Client: An aspartate with several methionines nearby stands out at this site on DNA protection during starvation protein. What does a nanobody need to fit there?

The target is MVRKSREIVDLDVDELIDDLNKALADEWLAFYQYWVGAKVIEGPMRVIVEPELKEHAEEELEHAEKLADRISQLGGDPLLEPSKWFEETNCGYSAPEDSHVRPILEQNIEGERCAIDTYKELIDKVKGKDEVTRALLLDILKDELEHEEELADFKDDMNMMGYTHGNK

The starting nanobody is QVQLQESGGGLVQPGGSLRLSCAASGSNDIFDLMGWYRQAPGKQRELVAAITFTGRTAYADSVKGRFTISRDNAKNTVYLQMNSLKPEDTAVYYCTAYTEEIDREYWGQGTQVTVSS

Computed backbone of the complex, before any changes:
């Protein structure tokens, strides 16, 4: 039985489900990148940055839940295998091999900037065609903009501290 | 050369309040991060609160809503207002200061806080 949720979408619903699953992959990898970054971050500044990384990780998991619920409502399956996250991601994954606060901030800022671009493109694609998905994506985009701003503000604070010492 | 001197510790009843102060001497530079750690007998030293020179704060979950960290950059001094004290807050409290430019962390000698009936 075709559900009404699919009938009122003025897009190819299977293509939309694929796009949402790519965003879901992005969110799971962003969750893990923040989560593991919080586990390995080193130095005295970690007492300030680690809680932010944990909070961002929790919010990325909330985004994944929202995306998965919408995919299911549209009659699709969220990606069933974690290995598919690496195949489907728009933004990739950056391991925190350098555990210093600055490299960790920079790789998460890059991730947020990619997420912002990705959500903006998808929002434009669904505008006027699936406003329920658009509202969901706008809520997520607002969070990603806050994430990027918070990380950028901390990087700016570090630049005021003169954190160019030590070959960074 | 840089020295941190804590003050304001003491004995207080449960539910009471104390205000810790820590003054830095031997440097005119503003520290990038100042904070408080504590260590109870037989336990590991743990973060209590920290504050950057721009006013960003972090708190241990166990003290959120009860403790407030603040600083006076002109005096190179950090404060910890401790309200609604509990017996489990009993510990030696250590002041810390950190400067990113030379990657140096300084520690005070500690001040005893005892919360007991």
């Amino acid at each position: 039985m075709v559900r009404k949720s699919r009938e009122i979408v003025d897009l190819d619903v299977d293509e939309l489900i694929d796009d949402l699953n790519k965003a879901l992959a992005d969110e799971w990898l962003a969750f893990y990148q923040y989560w593991v970054g919080a586990k390995v971050i080193e130095g005295p500044m970690r007492v300030i940055v680690e809680p932010e990384l944990k909070e961002h990780a929790e919010e990325e998991l909330e985004h994944a839940e929202k995306l998965a619920d919408r995919i299911s409502q549209l009659g699709g399956d969220p990606l069933l295998e974690p290995s598919k996250w690496f195949e489907e991601t728009n933004c990739g994954y950056s391991a925190p091999e350098d555990s210093h606060v600055r490299p960790i901030l920079e790789q998460n800022i890059e991730g947020e900037r990619c997420a912002i671009d990705t959500y903006k493109e998808l929002i434009d694609k669904v505008k006027g065609k699936d406003e329920v998905t658009r509202a969901l994506l706008l809520d997520i985009l607002k969070d990603e903009l806050e994430h990027e701003e918070e990380l950028a503000d901390f990087k700016d604070d570090m630049n005021m501290m003169g954190y160019t010492h030590g070959n960074k | 050369q840089v020295q941190l001197q804590e003050s304001g510790g003491g004995l207080v009843q449960p539910g009471g309040s104390l205000r810790l102060s820590c003054a830095a001497s031997g440097s005119n530079d503003i520290f990038d991060l100042m904070g408080w750690y504590r260590q109870a007998p037989g336990k590991q030293r743990e973060l209590v609160a920290a504050i950057t020179f721009t006013g960003r704060t972090a708190y241990a979950d166990s003290v959120k809503g009860r403790f407030t960290i603040s600083r006076d950059n002109a005096k190179n001094t950090v404060y910890l207002q401790m309200n609604s004290l509990k017996p489990e807050d009993t510990a030696v409290y250590y002041c810390t200061a950190y400067t990113e430019e030379i990657d140096r962390e300084y520690w005070g000698q500690g001040t005893q806080v005892t919360v007991s009936s």

Consultant: That is target Asp157, numbering sequentially along each chain rather than by an antibody scheme. All structures here, and all verdicts on binding, are computed rather than measured. Each round mutates the parent, the best design so far.

Client: What do p.Thr52Asp and p.Phe53Leu do in CDR2?

Consultant: Predicted affinity falls sharply. In the parent, Thr52 rests against target Ile48, and Phe53 against target Met160 and Met161. The variant has no reliable placement. A new carboxylate near target Asp157 may be repelled, but neither mutation is isolated.

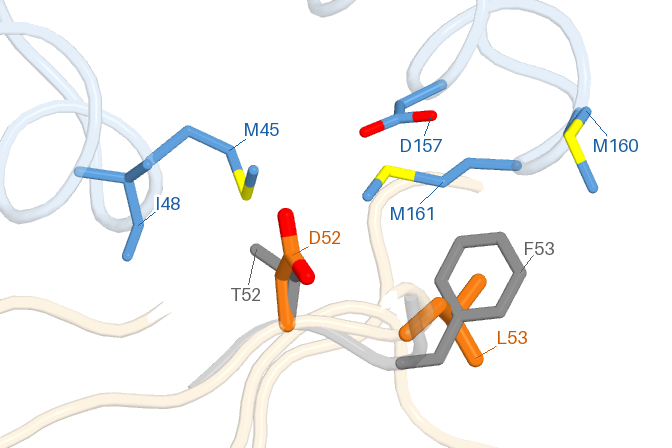
p.Thr52Asp and p.Phe53Leu overlaid on the parent's pose, with old side chains gray, new ones orange, and target residues, including Ile48, Asp157 and Met160, blue. The close-ups each come from a single predicted structure, whose polar contacts are dashed; the description keeps to bonds found in a majority of the models.

Client: And p.Thr54Tyr and p.Ala58Lys in CDR2, with p.Asp103Ser in CDR3?

Consultant: That is a poorer predicted binder. Tyr54 still touches target Asp157 but loses threonine's hydrogen bond, a plausible cost. Position 58 trades target Ile48 for Pro51, while 103 has no lasting contact either way.

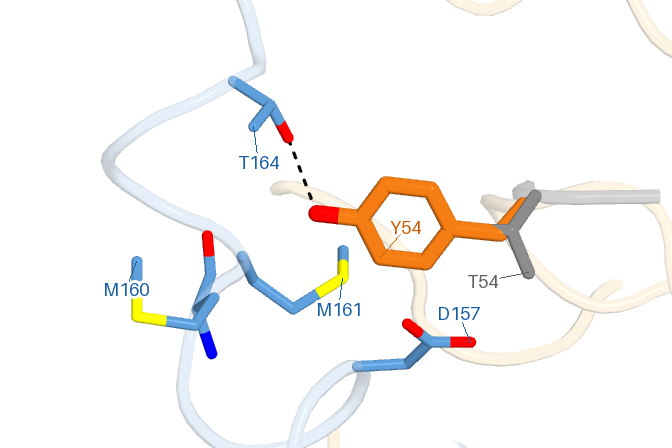
p.Thr54Tyr beside target Asp157 and Met160.

Client: What about p.Asp32Asn in CDR1 with p.Phe53Tyr?

Consultant: Predicted affinity rises, making this the parent. The pose shifts: where Asp32 lay against target Met161, Asn32 hydrogen-bonds to the target backbone at Asp157, Met158 and Met160. An amide can donate to backbone carbonyls as a carboxylate cannot, which may explain the gain, though Tyr53, still against target Met160, could contribute. Target Asp157 also gains a hydrogen bond from Thr52 and loses its salt bridge with Arg56.

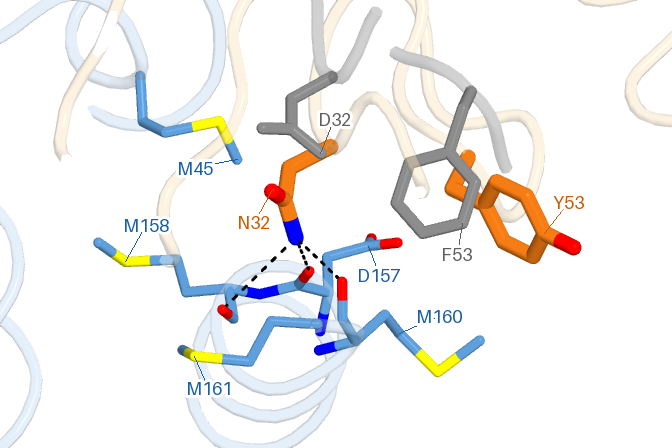
p.Asp32Asn and p.Phe53Tyr with target Asp157, Met158, Met160 and Met161.

Client: How does p.Thr54Tyr fare alongside p.Ala58Phe and p.Asp103His?

Consultant: It is a far poorer predicted binder, with no dependable pose. The parent's Thr54 hydrogen-bonds to target Asp157, Ala58 meets target Ile48, and Asp103 only grazes target His100. Rings replacing the small CDR2 residues may crowd the interface.

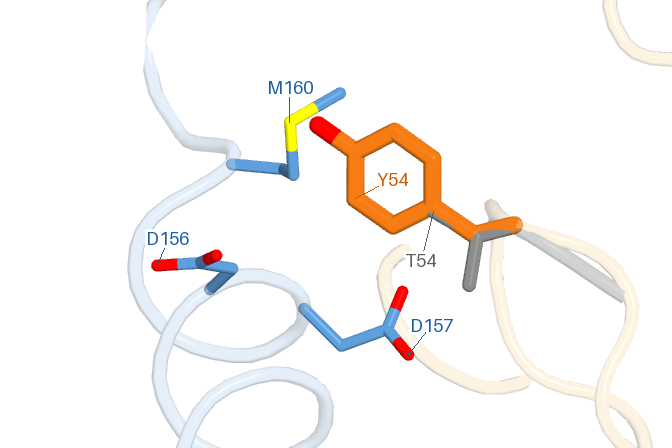
p.Thr54Tyr overlaid on the parent's pose, near target Asp156, Asp157 and Met160.

Client: And p.Ala58Gln with p.Glu100Trp in CDR3?

Consultant: They are predicted to impair binding. Trp100 spreads over target His100, Val101, Arg102 and Met158 but gives up glutamate's salt bridge to that arginine. Gln58 leaves target Ile48 for Pro51, as lysine did, and Asn32 loses its bond to target Met158. Broader contact apparently does not repay these losses.

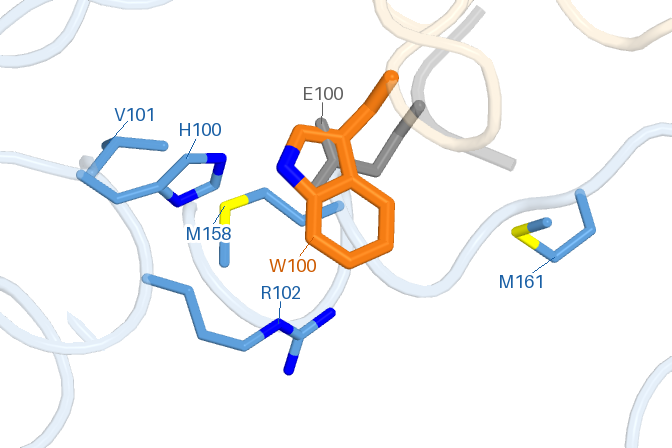
p.Glu100Trp among target His100, Val101, Arg102 and Met158.

Client: What comes of p.Thr54Lys, p.Arg56Ala and p.Glu100Ile?

Consultant: Predicted affinity holds about level, so the parent stays. Lys54 keeps only the backbone hydrogen bond to target Asp157, Ala56 makes scant contact, and Ile100 lies against target His100 and Met158. Salt bridges to target Asp153 and Arg102 both vanish, suggesting that neither is essential.

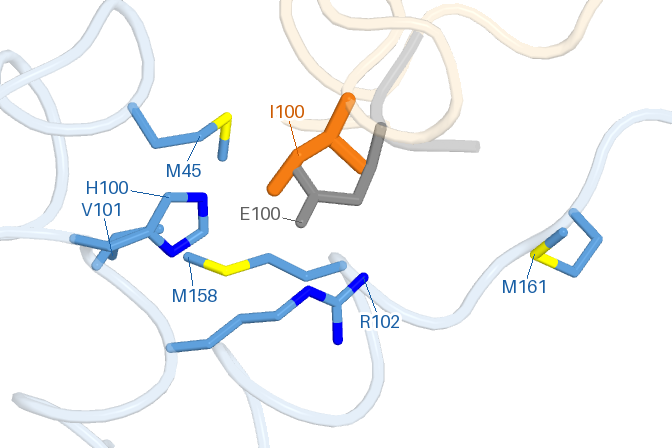
p.Glu100Ile near target His100, Arg102 and Met158.

Client: How about p.Leu33Arg in CDR1 and p.Glu101Thr in CDR3?

Consultant: Predicted affinity drops steeply, and no convincing pose emerges. The parent's Leu33 sits on target Met45 and Ile48, a greasy patch probably ill suited to arginine's charge. Glu101's contact with target Met161 and hydrogen bond to the Gly162 backbone are also at stake.

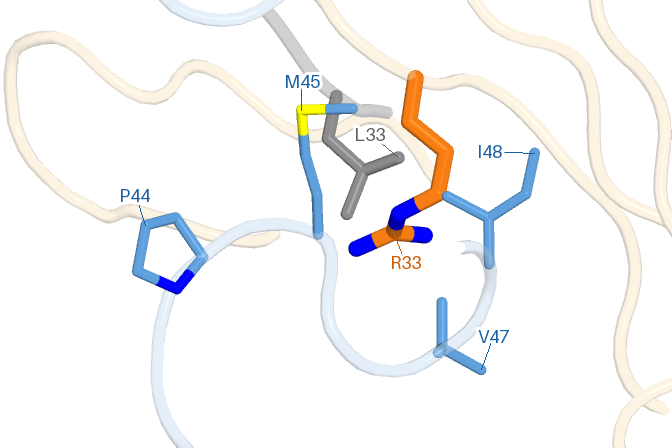
p.Leu33Arg with target Pro44, Met45, Val47 and Ile48.

Client: And p.Asp29Leu in CDR1, with p.Arg56Phe and p.Glu101Leu?

Consultant: This is a better predicted binder and becomes the parent. Leu29 reaches target Tyr163, whereas aspartate had no stable partner, and neighbouring Asn28 gains a backbone hydrogen bond with target Thr164. Phe56 covers target Asp153 and Phe154 without arginine's salt bridge. Leu101 lies on target Met161 and Gly162, minus glutamate's hydrogen bond. Exchanging charges for nonpolar surface seems to suit the site, though the credit cannot be divided.

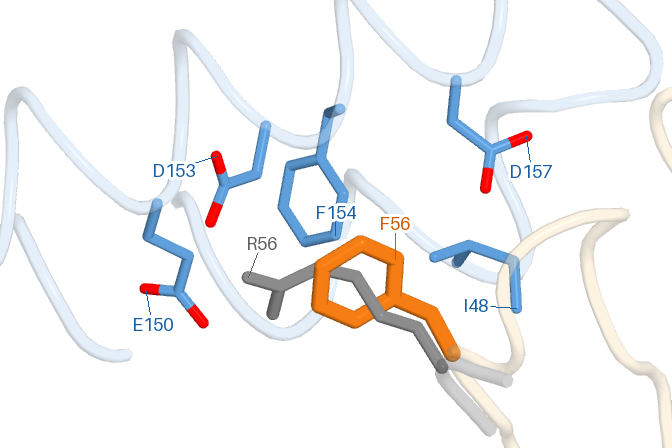
p.Arg56Phe beside target Asp153, Phe154 and Asp157.

Client: What happens with p.Thr54Asp and p.Phe56Leu?

Consultant: They are predicted to impair binding severely, leaving no trustworthy pose. Aspartate puts a negative charge where threonine hydrogen-bonded to target Asp157, so repulsion is a reasonable inference. Losing the ring against target Phe154 may add to it.

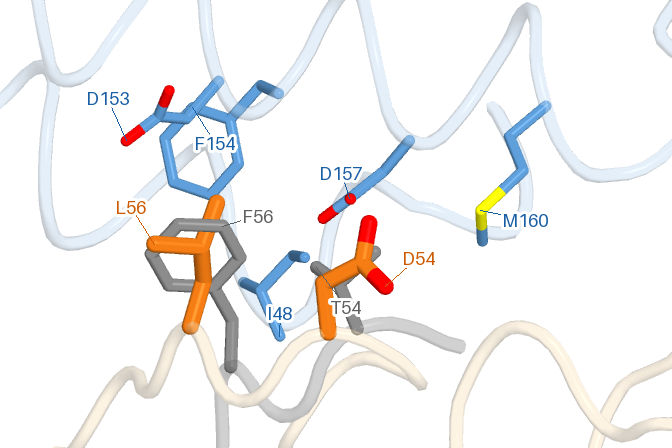
p.Phe56Leu and p.Thr54Asp near target Asp153, Phe154 and Asp157.

Client: And p.Ile30Leu in CDR1 with p.Phe56Met?

Consultant: Predicted binding is essentially unchanged, and the parent stays. Leu30 keeps the backbone bond to target Gly162 and contact with Met160, but loses isoleucine's packing along Gly162 to Thr164. Met56 retains phenylalanine's partners and adds target Asp157, so a ring seems optional there.

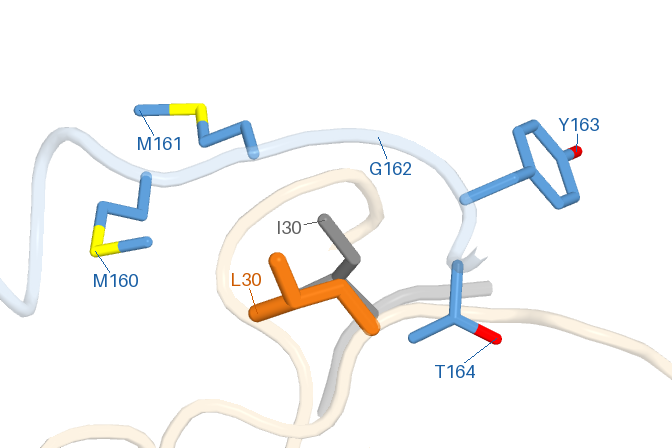
p.Ile30Leu along target Met160 to Thr164.

Client: What of p.Leu29Phe with p.Tyr98His in CDR3?

Consultant: Predicted affinity scarcely moves, and neither is kept. Phe29 meets target Tyr163 as leucine does. His98 holds target Pro44 but releases Met45, which binder Thr52 now touches, perhaps compensating.

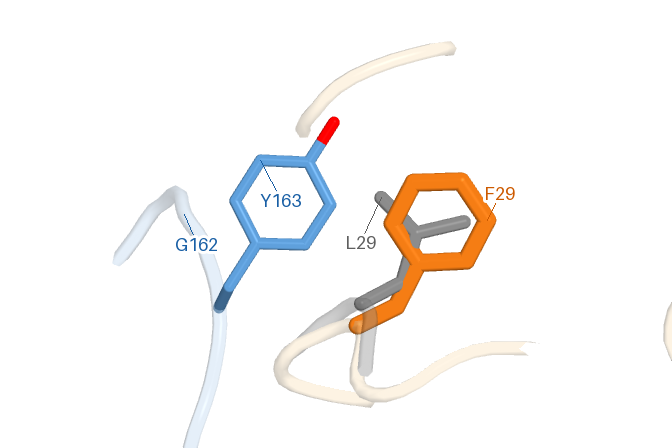
p.Leu29Phe beside target Gly162 and Tyr163.

Client: How does the round with p.Phe56Tyr, p.Glu100Trp and p.Leu101Val go?

Consultant: It gives a much poorer predicted binder. Tyr56 adds a hydrogen bond to target Asp153, but Trp100 loses target Arg102 and Met161, keeping only Met158, and the shorter Val101 just brushes target Gly162. Asn32 also loses its bond to target Met158. Uncovering target Met161 may be part of the cost.

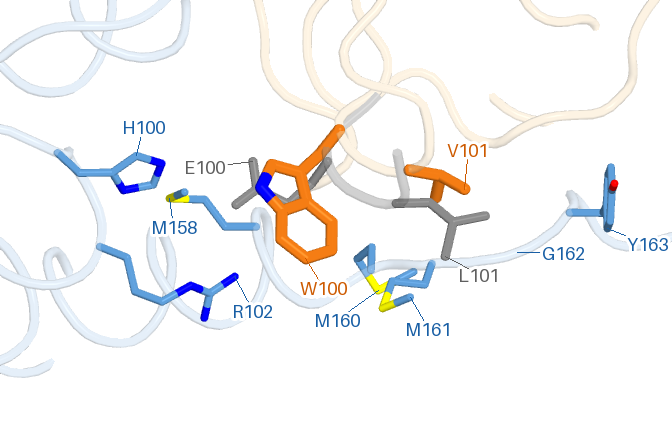
p.Glu100Trp and p.Leu101Val with target Arg102, Met158, Met161 and Gly162.

Client: And p.Leu33Ser, p.Thr54Ile and p.Gly55Leu?

Consultant: Predicted affinity falls a long way, with no credible pose to inspect. Serine would shrink Leu33's cover of target Met45, Val47 and Ile48, isoleucine lacks threonine's hydroxyl for target Asp157, and replacing glycine may strain CDR2. Any of these could be responsible.

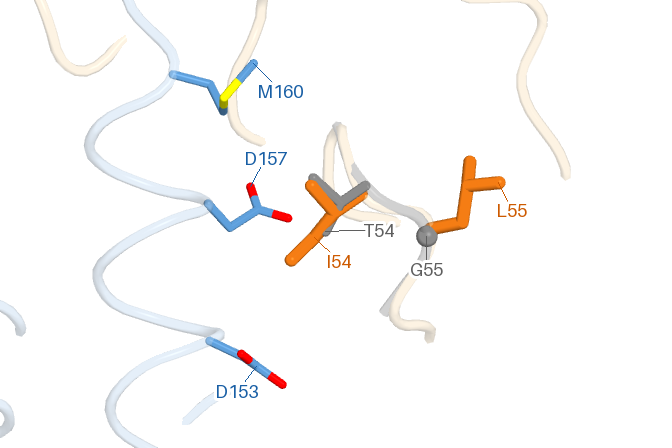
p.Thr54Ile and p.Gly55Leu overlaid on the parent's pose, near target Asp153, Asp157 and Met160.

Client: What about p.Ser27Trp in CDR1 with p.Glu100Leu?

Consultant: They are predicted to improve binding, and both pass into the parent. Trp27 leans on target Tyr163, which serine hardly reached. Leu100 gives up the salt bridge to target Arg102 and contact with Met161, settling against Met45 and Met158. Either mutation could help by matching nonpolar surfaces, even as Asn32 loses its bond to target Asp157.

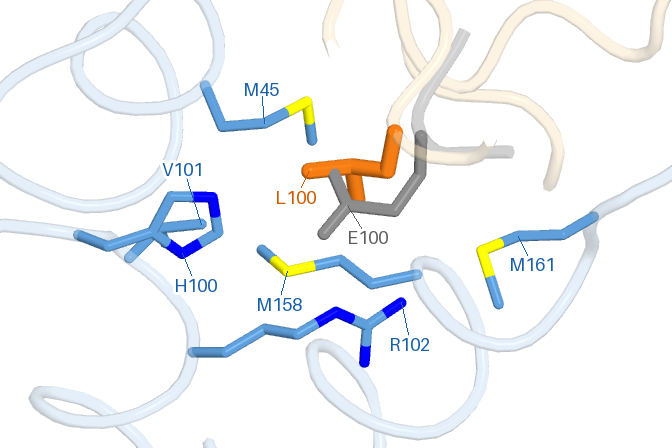
p.Glu100Leu among target Met45, Arg102 and Met158.

Client: And p.Ile30Leu, p.Leu100Tyr and p.Leu101Tyr?

Consultant: Predicted affinity falls. Tyr100 hydrogen-bonds to target Arg102 but leaves Met45, Tyr101 keeps target Met161 but not Gly162, and both Leu30 and Trp27 lose target Tyr163. The lost packing seems to outweigh the added hydrogen bonding.

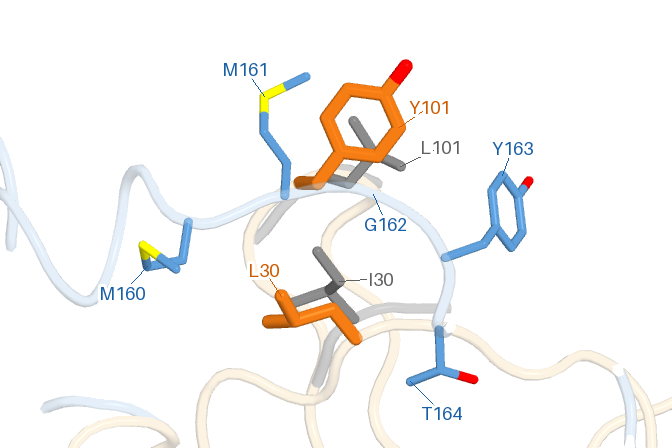
p.Ile30Leu and p.Leu101Tyr along target Met160 to Thr164.

Client: What do p.Thr52Trp and p.Leu101Val do?

Consultant: They make a far poorer predicted binder that cannot be placed reliably. Thr52 fits against target Ile48 while hydrogen-bonding to Asp157, probably leaving too little room for tryptophan. Valine may also reach target Met161 less well than leucine.

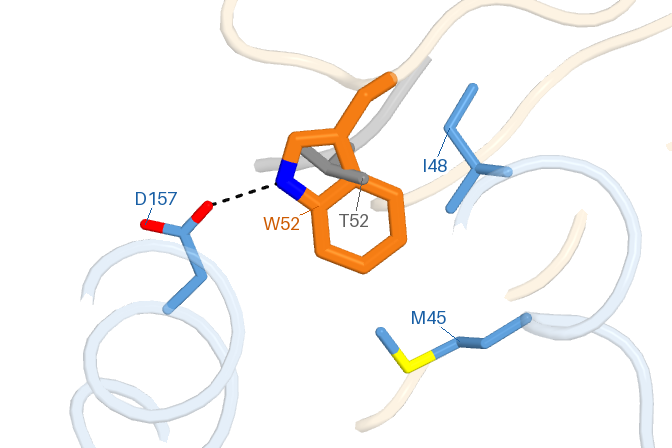
p.Thr52Trp with target Met45, Ile48 and Asp157.

Client: Which design comes out best?

Consultant: The one carrying p.Ser27Trp, p.Asp29Leu, p.Asp32Asn, p.Phe53Tyr, p.Arg56Phe, p.Glu100Leu and p.Glu101Leu. It is a far better predicted binder than the start, with a confidently modelled interface.

Its sequence is QVQLQESGGGLVQPGGSLRLSCAASGWNLIFNLMGWYRQAPGKQRELVAAITYTGFTAYADSVKGRFTISRDNAKNTVYLQMNSLKPEDTAVYYCTAYTLLIDREYWGQGTQVTVSS

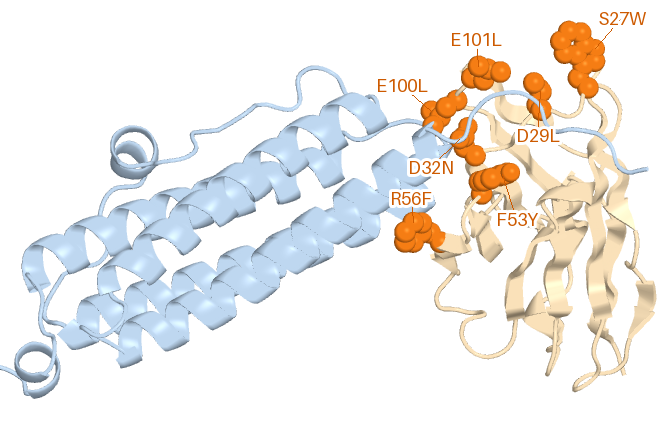
The final complex, target pale blue and binder pale orange, with side chains that differ from the start as orange spheres.

Client: So what does this target want?

Consultant: The predictions favor a compact, neutral polar core: Thr52 and Thr54 hydrogen-bonding to target Asp157, and Asn32 to the nearby target backbone. Around it they favor hydrophobic packing: Leu33 on target Pro44, Met45 and Ile48; Trp27, Leu29 and Ile30 around target Tyr163; Tyr53 on target Met160; phenylalanine or methionine at 56 on target Phe154; and leucines at 100 and 101 against the target's methionines. Salt bridges appear dispensable.

Because the mutations come in groups, individual blame is tentative. Still, the predictions argue against aspartate or large rings at binder positions 52 and 54, polar or charged residues at 33, larger side chains at 58, aromatics at 100, and valine at 101.